Editing a helical minibinder against a HicB family antitoxin

The target was a HicB family antitoxin from a type II toxin-antitoxin system of Fusobacteriaceae, possibly just one domain of the protein. Its binding site ran from a few strands across a helical surface to an adjoining loop.

Target sequence: MKDKQIYPAIFTKEEDGSYSVSFPDLDGAFTCGNDFKEALYMAKDCLELNLSTLEEVPAISDLENIKLNKGEHIVMIQADMLEFKKKYDNKLIKKTLTLPKWLNDLGIERKVNFSKLLQEALKEKLQIL

Starting binder, 67 residues: NSDEDENKIALLLLLEAQKKMGEIVKKNPKKGSEALALYKKMKEAAEKGDIDEMIKLLKEFIEMLKQ

Co-folded model of the target and the binder:
């Protein structure tokens, strides 16, 4: 699925218990975490940011071809590019809509936020809640 | 469109900060926690589209690399 991308990351445990993370398929993609759980979070963040700057996503290396040094481990990381877009896309678009007058008037009377309601319904219909 | 350009600039600045964090950690892993905390501030600024704050934070990354 285009919105979900999975890439291998190389995790290296440092002497202080922290982790360094690199991506063999993404040039210059490096990050870290103070422990393994934080390194997982940061790896996802790093992957999503680097993918967001590319017009085409790179091919995924065959795991058999990734050469590991002592102390290195492969961890598969999933990017969620829709979630990433939600974080950084602040653009709002105006839509002109028509409603039956009785429904519009009732919504106004009950102080309904039409824009918020539409956004919630649209997210549910598209299954991105 | 200027909104799209601002978002792209913010993401590029965030990417540069991430590279600086990686360089700091490679140079001195003991600064990893401090560099990561600074990067989290950079993410917050990027989510708000606050380019001036991001530039200020990027200068802090550069100073940390000099240590």
């Amino acid at each position: 699925m285009k919105d979900k991308q999975i890439y291998p990351a190389i995790f290296t445990k440092e002497e202080d218990g922290s982790y360094s993370v690199s991506f063999p398929d993404l040039d210059g993609a490096f990050t870290c975490g103070n422990d393994f759980k934080e390194a997982l979070y940061m790896a996802k963040d790093c992957l999503e940011l680097n993918l967001s700057t590319l017009e085409e996503v790179p091919a995924i290396s065959d795991l058999e071809n990734i050469k590991l040094n002592k102390g290195e481990h492969i961890v598969m990381i999933q990017a969620d590019m829709l979630e990433f877009k939600k974080k950084y896309d602040n653009k709002l678009i105006k839509k002109t809509l028509t409603l039956p007058k009785w429904l519009n008037d009732l919504g106004i009377e009950r102080k309904v936020n039409f824009s918020k309601l539409l956004q919630e319904a649209l997210k549910e219909k598209l299954q991105i809640l | 469109n200027s909104d799209e350009d601002e978002n792209k600039i913010a993401l590029l600045l965030l990417l540069e900060a991430q590279k600086k964090m990686g360089e700091i950690v490679k140079k001195n892993p003991k600064k990893g926690s401090e560099a990561l905390a600074l990067y989290k501030k950079m993410k917050e600024a990027a989510e708000k589209g606050d380019i001036d704050e991001m530039i200020k934070l990027l200068k802090e990354f550069i100073e940390m690399l000099k240590q």

All structures and effects on binding described here were computed, and none was measured.

At the start, the binder's first helix laid Leu11, Leu14 and Leu15 against a patch formed by target Leu49, Thr53, Phe84 and Tyr88. Its second helix set Leu36 against target Met42, and paired Lys40 and Lys43 with target Glu38 and Asp45. Each mutant was compared with the template, meaning the best design up to that point.

Carrying K43D, the binder was predicted to attach less firmly. Binder Lys43 had formed a salt bridge with target Asp45 and a hydrogen bond to Tyr41. The aspartate made neither, bonding instead to target Tyr88 as the binder shifted position. A short acidic side chain was probably a poor partner for Asp45, even though it removed a positive charge from beside target Lys87.

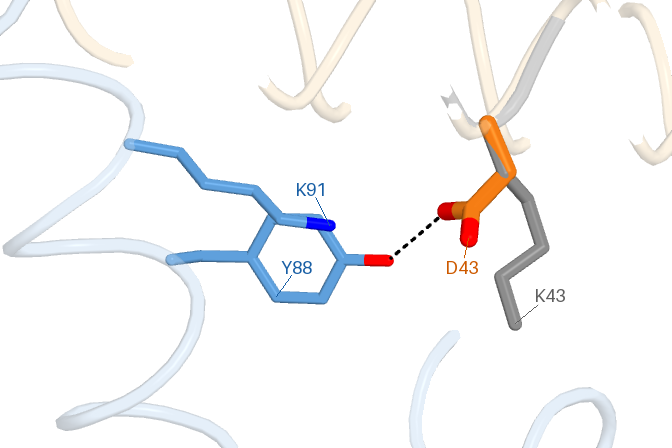
K43D near target Tyr88 and Lys91, with the old binder overlaid on the new pose, the old side chain gray, the new one orange and target residues blue. These views use one predicted model apiece and draw its polar contacts as dashes; the text goes by what most predictions agree on, which may be fewer bonds.

When L36E and K43R were introduced, the computed verdict was a large impairment. Binder Arg43 preserved the lysine's bonds to target Tyr41 and Asp45. Binder Glu36 gained a hydrogen bond to the backbone of target Asn34, but brought negative charge close to Glu38, where leucine had simply packed. Repulsion was a plausible cause, although this pair could not separate the edits.

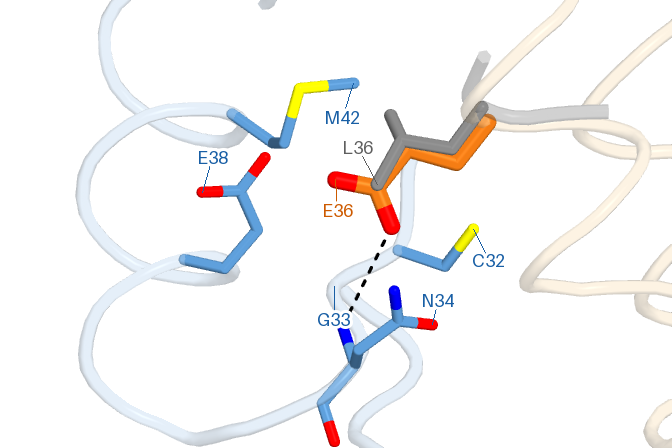
L36E among target Gly33, Asn34, Glu38 and Met42.

With K26I and A46S made together, binding was expected to be about the same. Binder Ile26 rested on target Phe30 as the lysine had, suggesting that this contact needed no charge. In the second helix, Ser46 only grazed target Tyr88 and Glu47 lost its packing, while in the first, Gln18 gained a hydrogen bond to the backbone of target Phe30. Gains and losses may have cancelled, and neither edit was kept.

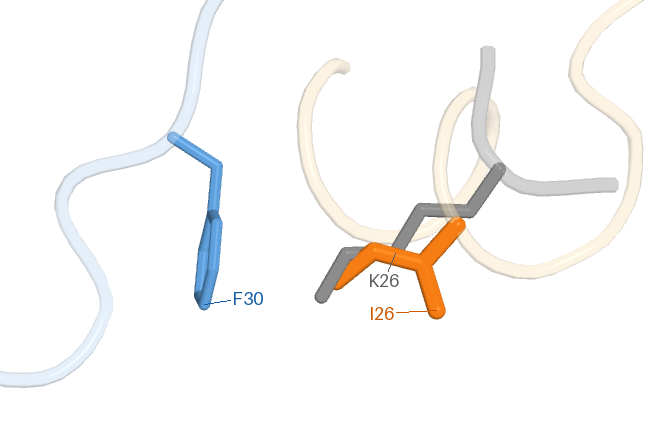
K26I beside target Phe30.

E47Q on the binder sent predicted binding up relative to the template. Glu47, in the second helix, had lain against target Lys87 and Tyr88. The glutamine stayed on Tyr88 and added a backbone hydrogen bond with target Asn90. A neutral amide may have settled more easily beside this loop, which also held the acidic Asp89. This mutant became the template.

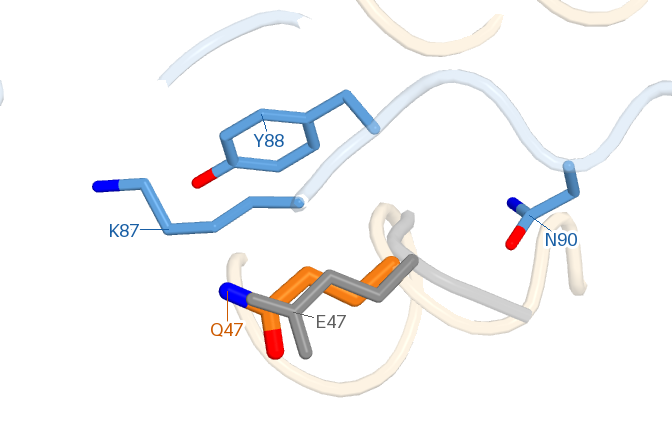
E47Q with target Lys87, Tyr88 and Asn90.

Carrying L15I, the binder was expected to hold the target less firmly. Both isomers reached from the first helix to target Leu49 and Thr53, so the contacts did not explain the loss. Isoleucine branches closer to the backbone, which might have suited the helix or the local fit less well.

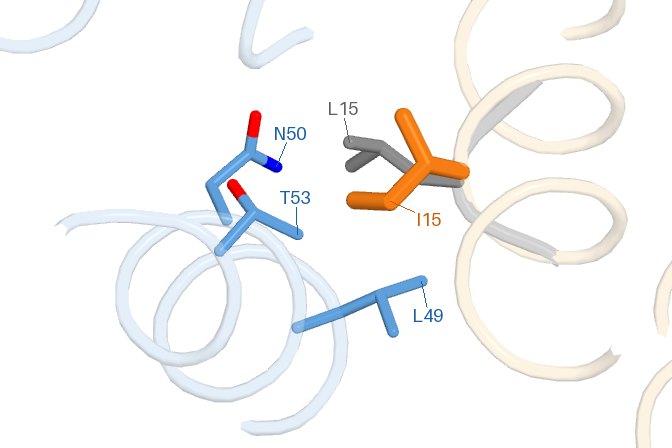
L15I with target Leu49, Asn50 and Thr53, the old binder overlaid on the new pose.

Once L36F and L57V were introduced, the modelled verdict was impairment. Binder Phe36 retained the leucine's contacts with target Cys32, Gly33, Glu38 and Met42 and also reached Asn34, but binder Lys43 lost its hydrogen bond to target Tyr41 and its packing against Asp45. The larger ring may have nudged the second helix. Position 57, in the third helix, had no lasting target contact either way, though an effect through the binder's fold remained possible.

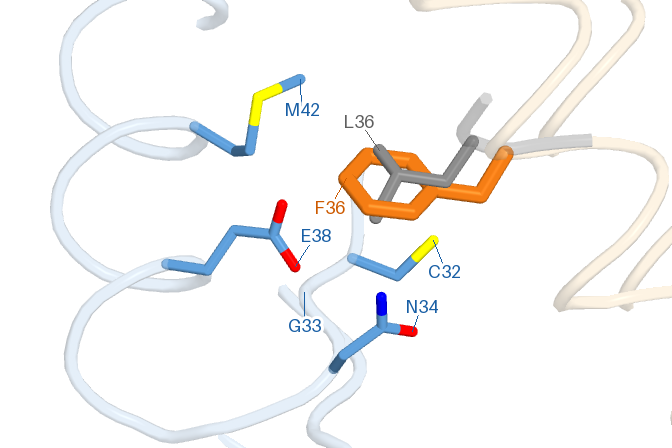
L36F among target Cys32, Gly33, Asn34, Glu38 and Met42.

With D3Y and L15V made, binding was predicted to be compromised. Binder Asp3 had touched target Lys91, whereas the tyrosine found no steady partner. Binder Val15 still met target Leu49 but fell short of Thr53, and binder Gln18 came off Leu49. Taken with L15I, this suggested that position 15 preferred leucine to a beta-branched residue.

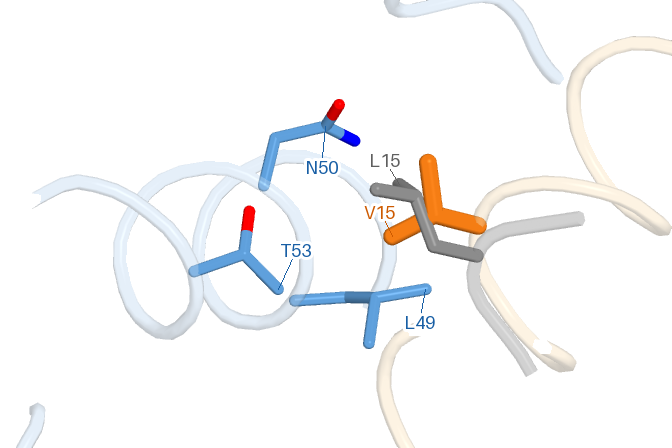
L15V facing target Leu49, Asn50 and Thr53.

D3Y and N7L on the binder moved computed binding up against the template. Near the start of the first helix, Asn7 had only brushed the target from Tyr88 to Lys91. Leucine settled against Tyr88 and Asp89, plausibly extending the nonpolar stripe of binder Leu11 and Leu14 by a helical turn. This time binder Tyr3 hydrogen-bonded to target Asp89 and lay against Lys91, and binder Leu12 reached target Thr53. Both edits joined E47Q in the template.

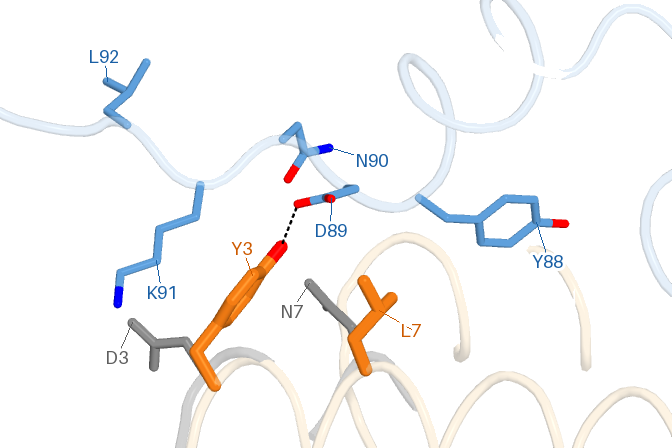
N7L and D3Y alongside target Tyr88, Asp89, Asn90 and Lys91.

Carrying L11I and Q18W, the binder was predicted to attach far less firmly. Binder Gln18 had hydrogen-bonded to target Asn50. Tryptophan traded that bond for one to the backbone of target Phe30 and spread over Gly28 and Ala29. Both edited positions lost target Leu49, and binder Leu12, Leu15 and Met21 also gave up contacts. The bulky indole may have unseated the first helix, but isoleucine could have shared the blame.

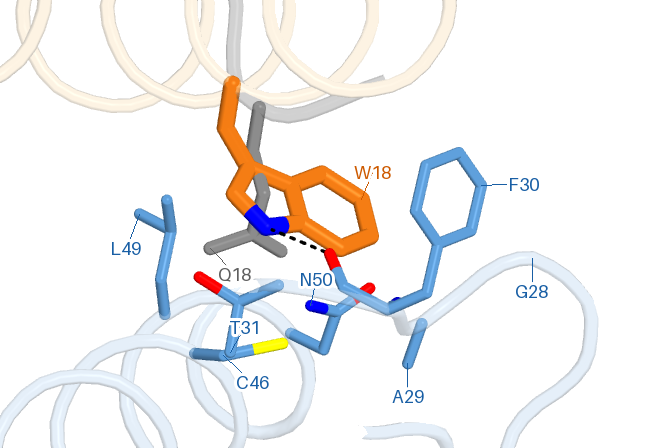
Q18W among target Gly28, Ala29, Phe30, Cys46, Leu49 and Asn50.

When G22E was introduced, the computed verdict was essentially no change. Gly22, in the binder's first helix, had scarcely reached target Phe30, and glutamate supplied a side chain to lie against it. Binder Gln18 exchanged target Cys46 for Phe30, while binder Leu12 left target Thr53. Contact seemed to have been redistributed without net benefit, and the template stayed as it was.

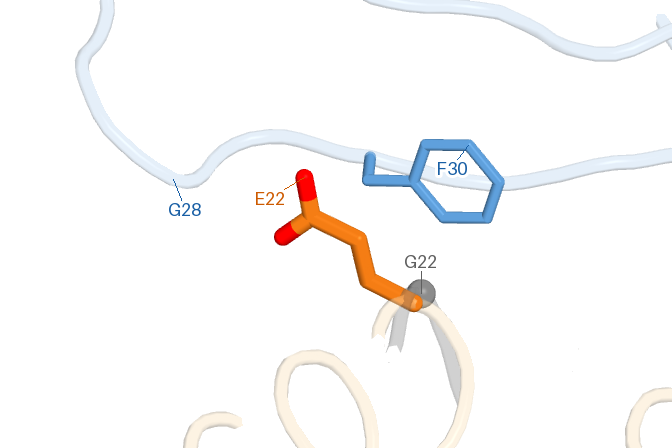
G22E near target Gly28 and Phe30.

With L11Y made, binding was expected to suffer. Binder Leu11 had sat among target Leu49, Phe84 and Tyr88. Tyrosine kept those neighbours and added Ser52, while binder Leu12 lost target Thr53. The larger, more polar side chain probably fitted this hydrophobic patch less well despite its longer reach.

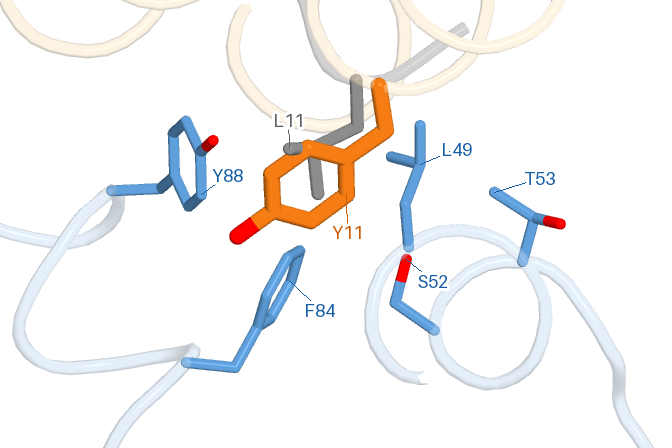
L11Y among target Leu49, Ser52, Phe84 and Tyr88.

G22E and K43R on the binder left predicted binding about level with the template. Binder Glu22 again lay on target Phe30, and binder Arg43 maintained the salt bridge to target Asp45 and the hydrogen bond to Tyr41. Since G22E alone had been neutral, arginine appeared an adequate substitute here, which pointed toward L36E in the earlier pairing. Neither edit was carried forward.

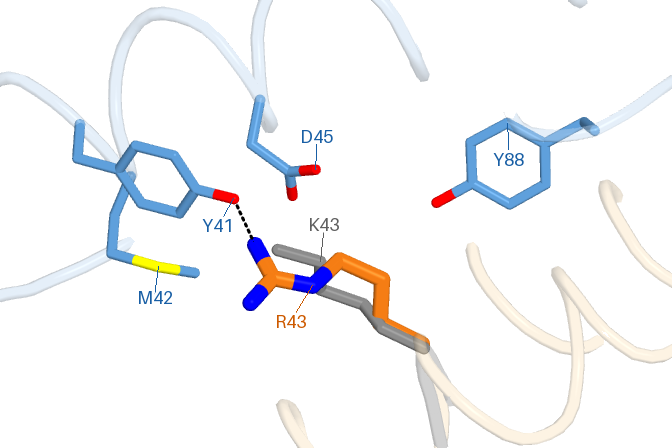
K43R with target Tyr41, Met42, Asp45 and Tyr88.

Carrying Y3D, the binder was modelled as attaching with about equal firmness. Restoring the original aspartate removed the hydrogen bond to target Asp89 and most of the contact with Lys91. This reversion isolated N7L from its companion edit, implying that binder Leu7 had supplied most of their joint gain. The template retained Tyr3.

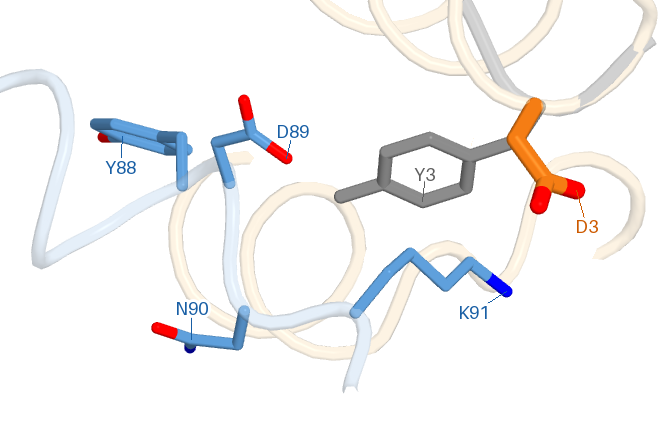
Y3D beside target Tyr88, Asp89, Asn90 and Lys91.

Once L11Y and K43R were introduced, the predicted verdict was severe impairment. Binder Tyr11 kept the leucine's partners, and binder Arg43 held target Asp45 but made no hydrogen bond to Tyr41. Binder Tyr3 lost its bond to target Asp89, and binder Leu12 and Leu14 came away from target Thr53 and Tyr88, respectively. The drop exceeded that of L11Y alone, so arginine may have been less tolerable once the first helix was disturbed.

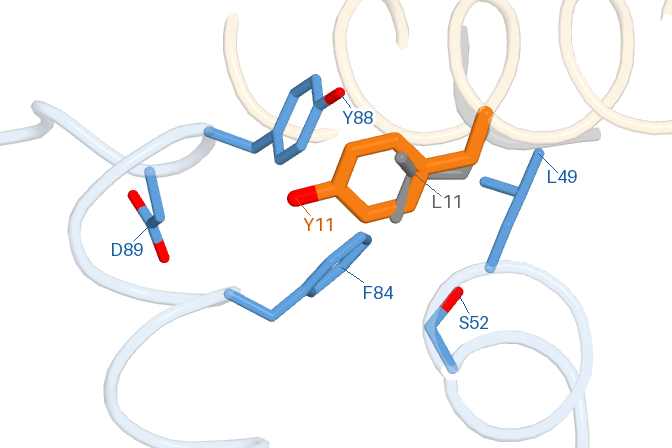
L11Y with target Leu49, Ser52, Phe84, Tyr88 and Asp89.

With M42A and K43R made, binding was expected to be badly compromised. The binder's own Met42 had no persistent contact with the target, nor did its replacement. Binder Arg43 again kept target Asp45 without bonding to Tyr41, and binder Val25 left target Phe30, although binder Lys40 and Gln47 gained contacts. Because arginine had been tolerated alongside G22E, a reasonable inference was that the methionine helped hold the binder's helices in position.

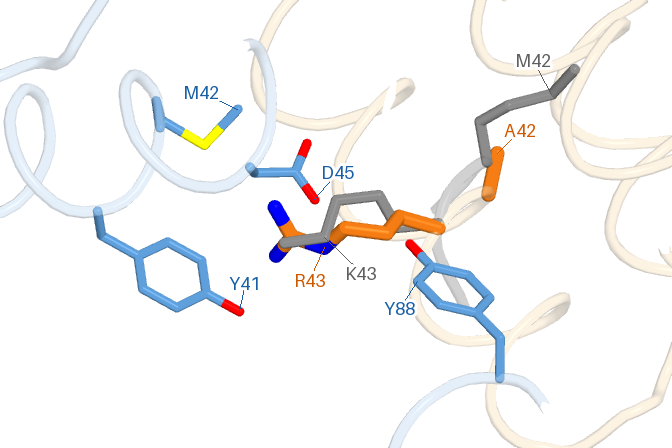
Binder edits K43R and M42A with target Tyr41, Met42, Asp45 and Tyr88.

Y3I and L11P on the binder took computed binding far below the template. Binder Ile3 made no stable contact, and Pro11 lost target Phe84 and Tyr88 and only skimmed Leu49. Binder Leu7 and Leu12 lost their packing too. Proline lacks the amide hydrogen needed within a helix and probably distorted this stretch, making it the likelier cause given that position 3 had tolerated aspartate.

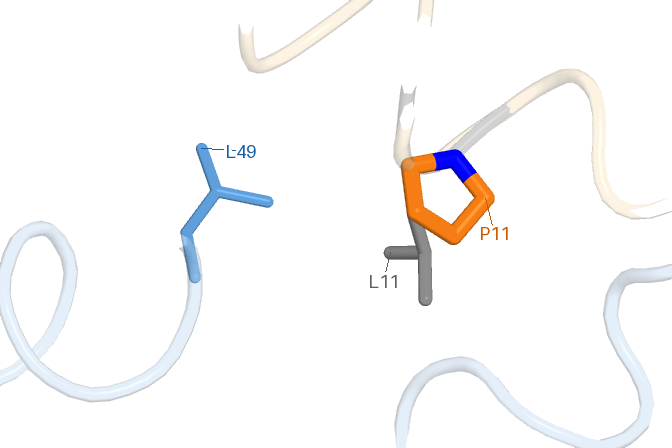
L11P near target Leu49, with the old binder overlaid on the new pose.

Carrying L14A and L36F, the binder was predicted to hold on less firmly. Binder Leu14 had spanned target Leu49 and Tyr88, but alanine reached only Leu49. Binder Phe36 touched the same target residues as the leucine before it. Lost cover over Tyr88 offered a simple explanation, though both mutants containing L36F had fared worse and neither tested it alone.

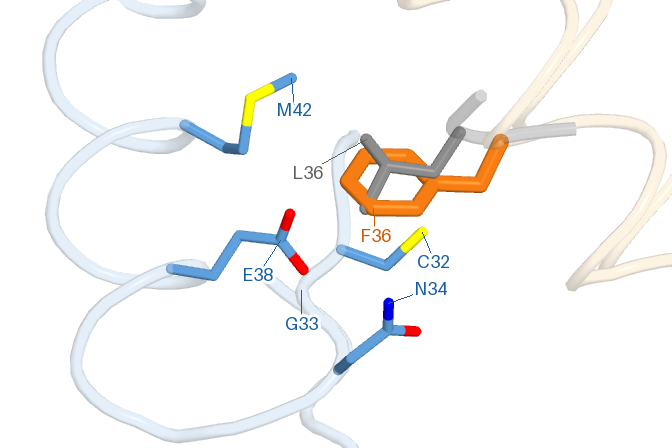
L36F with target Cys32, Gly33, Asn34, Glu38 and Met42.

The best design overall carried D3Y, N7L and E47Q. It was predicted to bind far better than the starting binder, and its interface was modelled with confidence.

Final binder sequence: NSYEDELKIALLLLLEAQKKMGEIVKKNPKKGSEALALYKKMKEAAQKGDIDEMIKLLKEFIEMLKQ

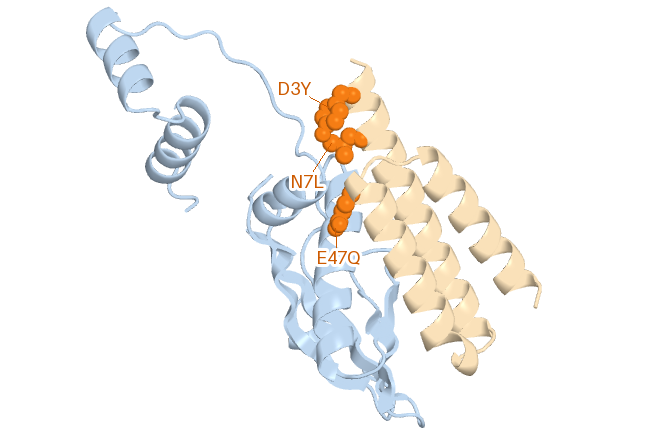
The whole final complex, with the target pale blue, the binder pale orange and side chains that differ from the start as orange spheres.

The predictions favored a first helix with leucines at binder positions 7, 11, 14 and 15, together covering target Leu49, Thr53, Phe84 and Tyr88, and with Gln18 bonding to target Asn50. On the second helix they favored leucine at 36, a positive side chain at 43 facing target Asp45 and Tyr41, with lysine the safer choice, and neutral glutamine at 47 beside target Tyr88. Binder Lys40 paired with target Glu38 but was never varied, while binder positions 3, 22, 26 and 46 showed some latitude.

They disfavored an acid at binder position 43, tyrosine at 11 and isoleucine at 15. Paired edits argued, less directly, against proline at 11, valine at 15, tryptophan at 18, an acid or aromatic ring at 36, and trimming binder Leu14 or Met42 to alanine. On this surface, predicted binding seemed to depend more on well-fitted aliphatic side chains and matched charges than on how far a larger residue could reach.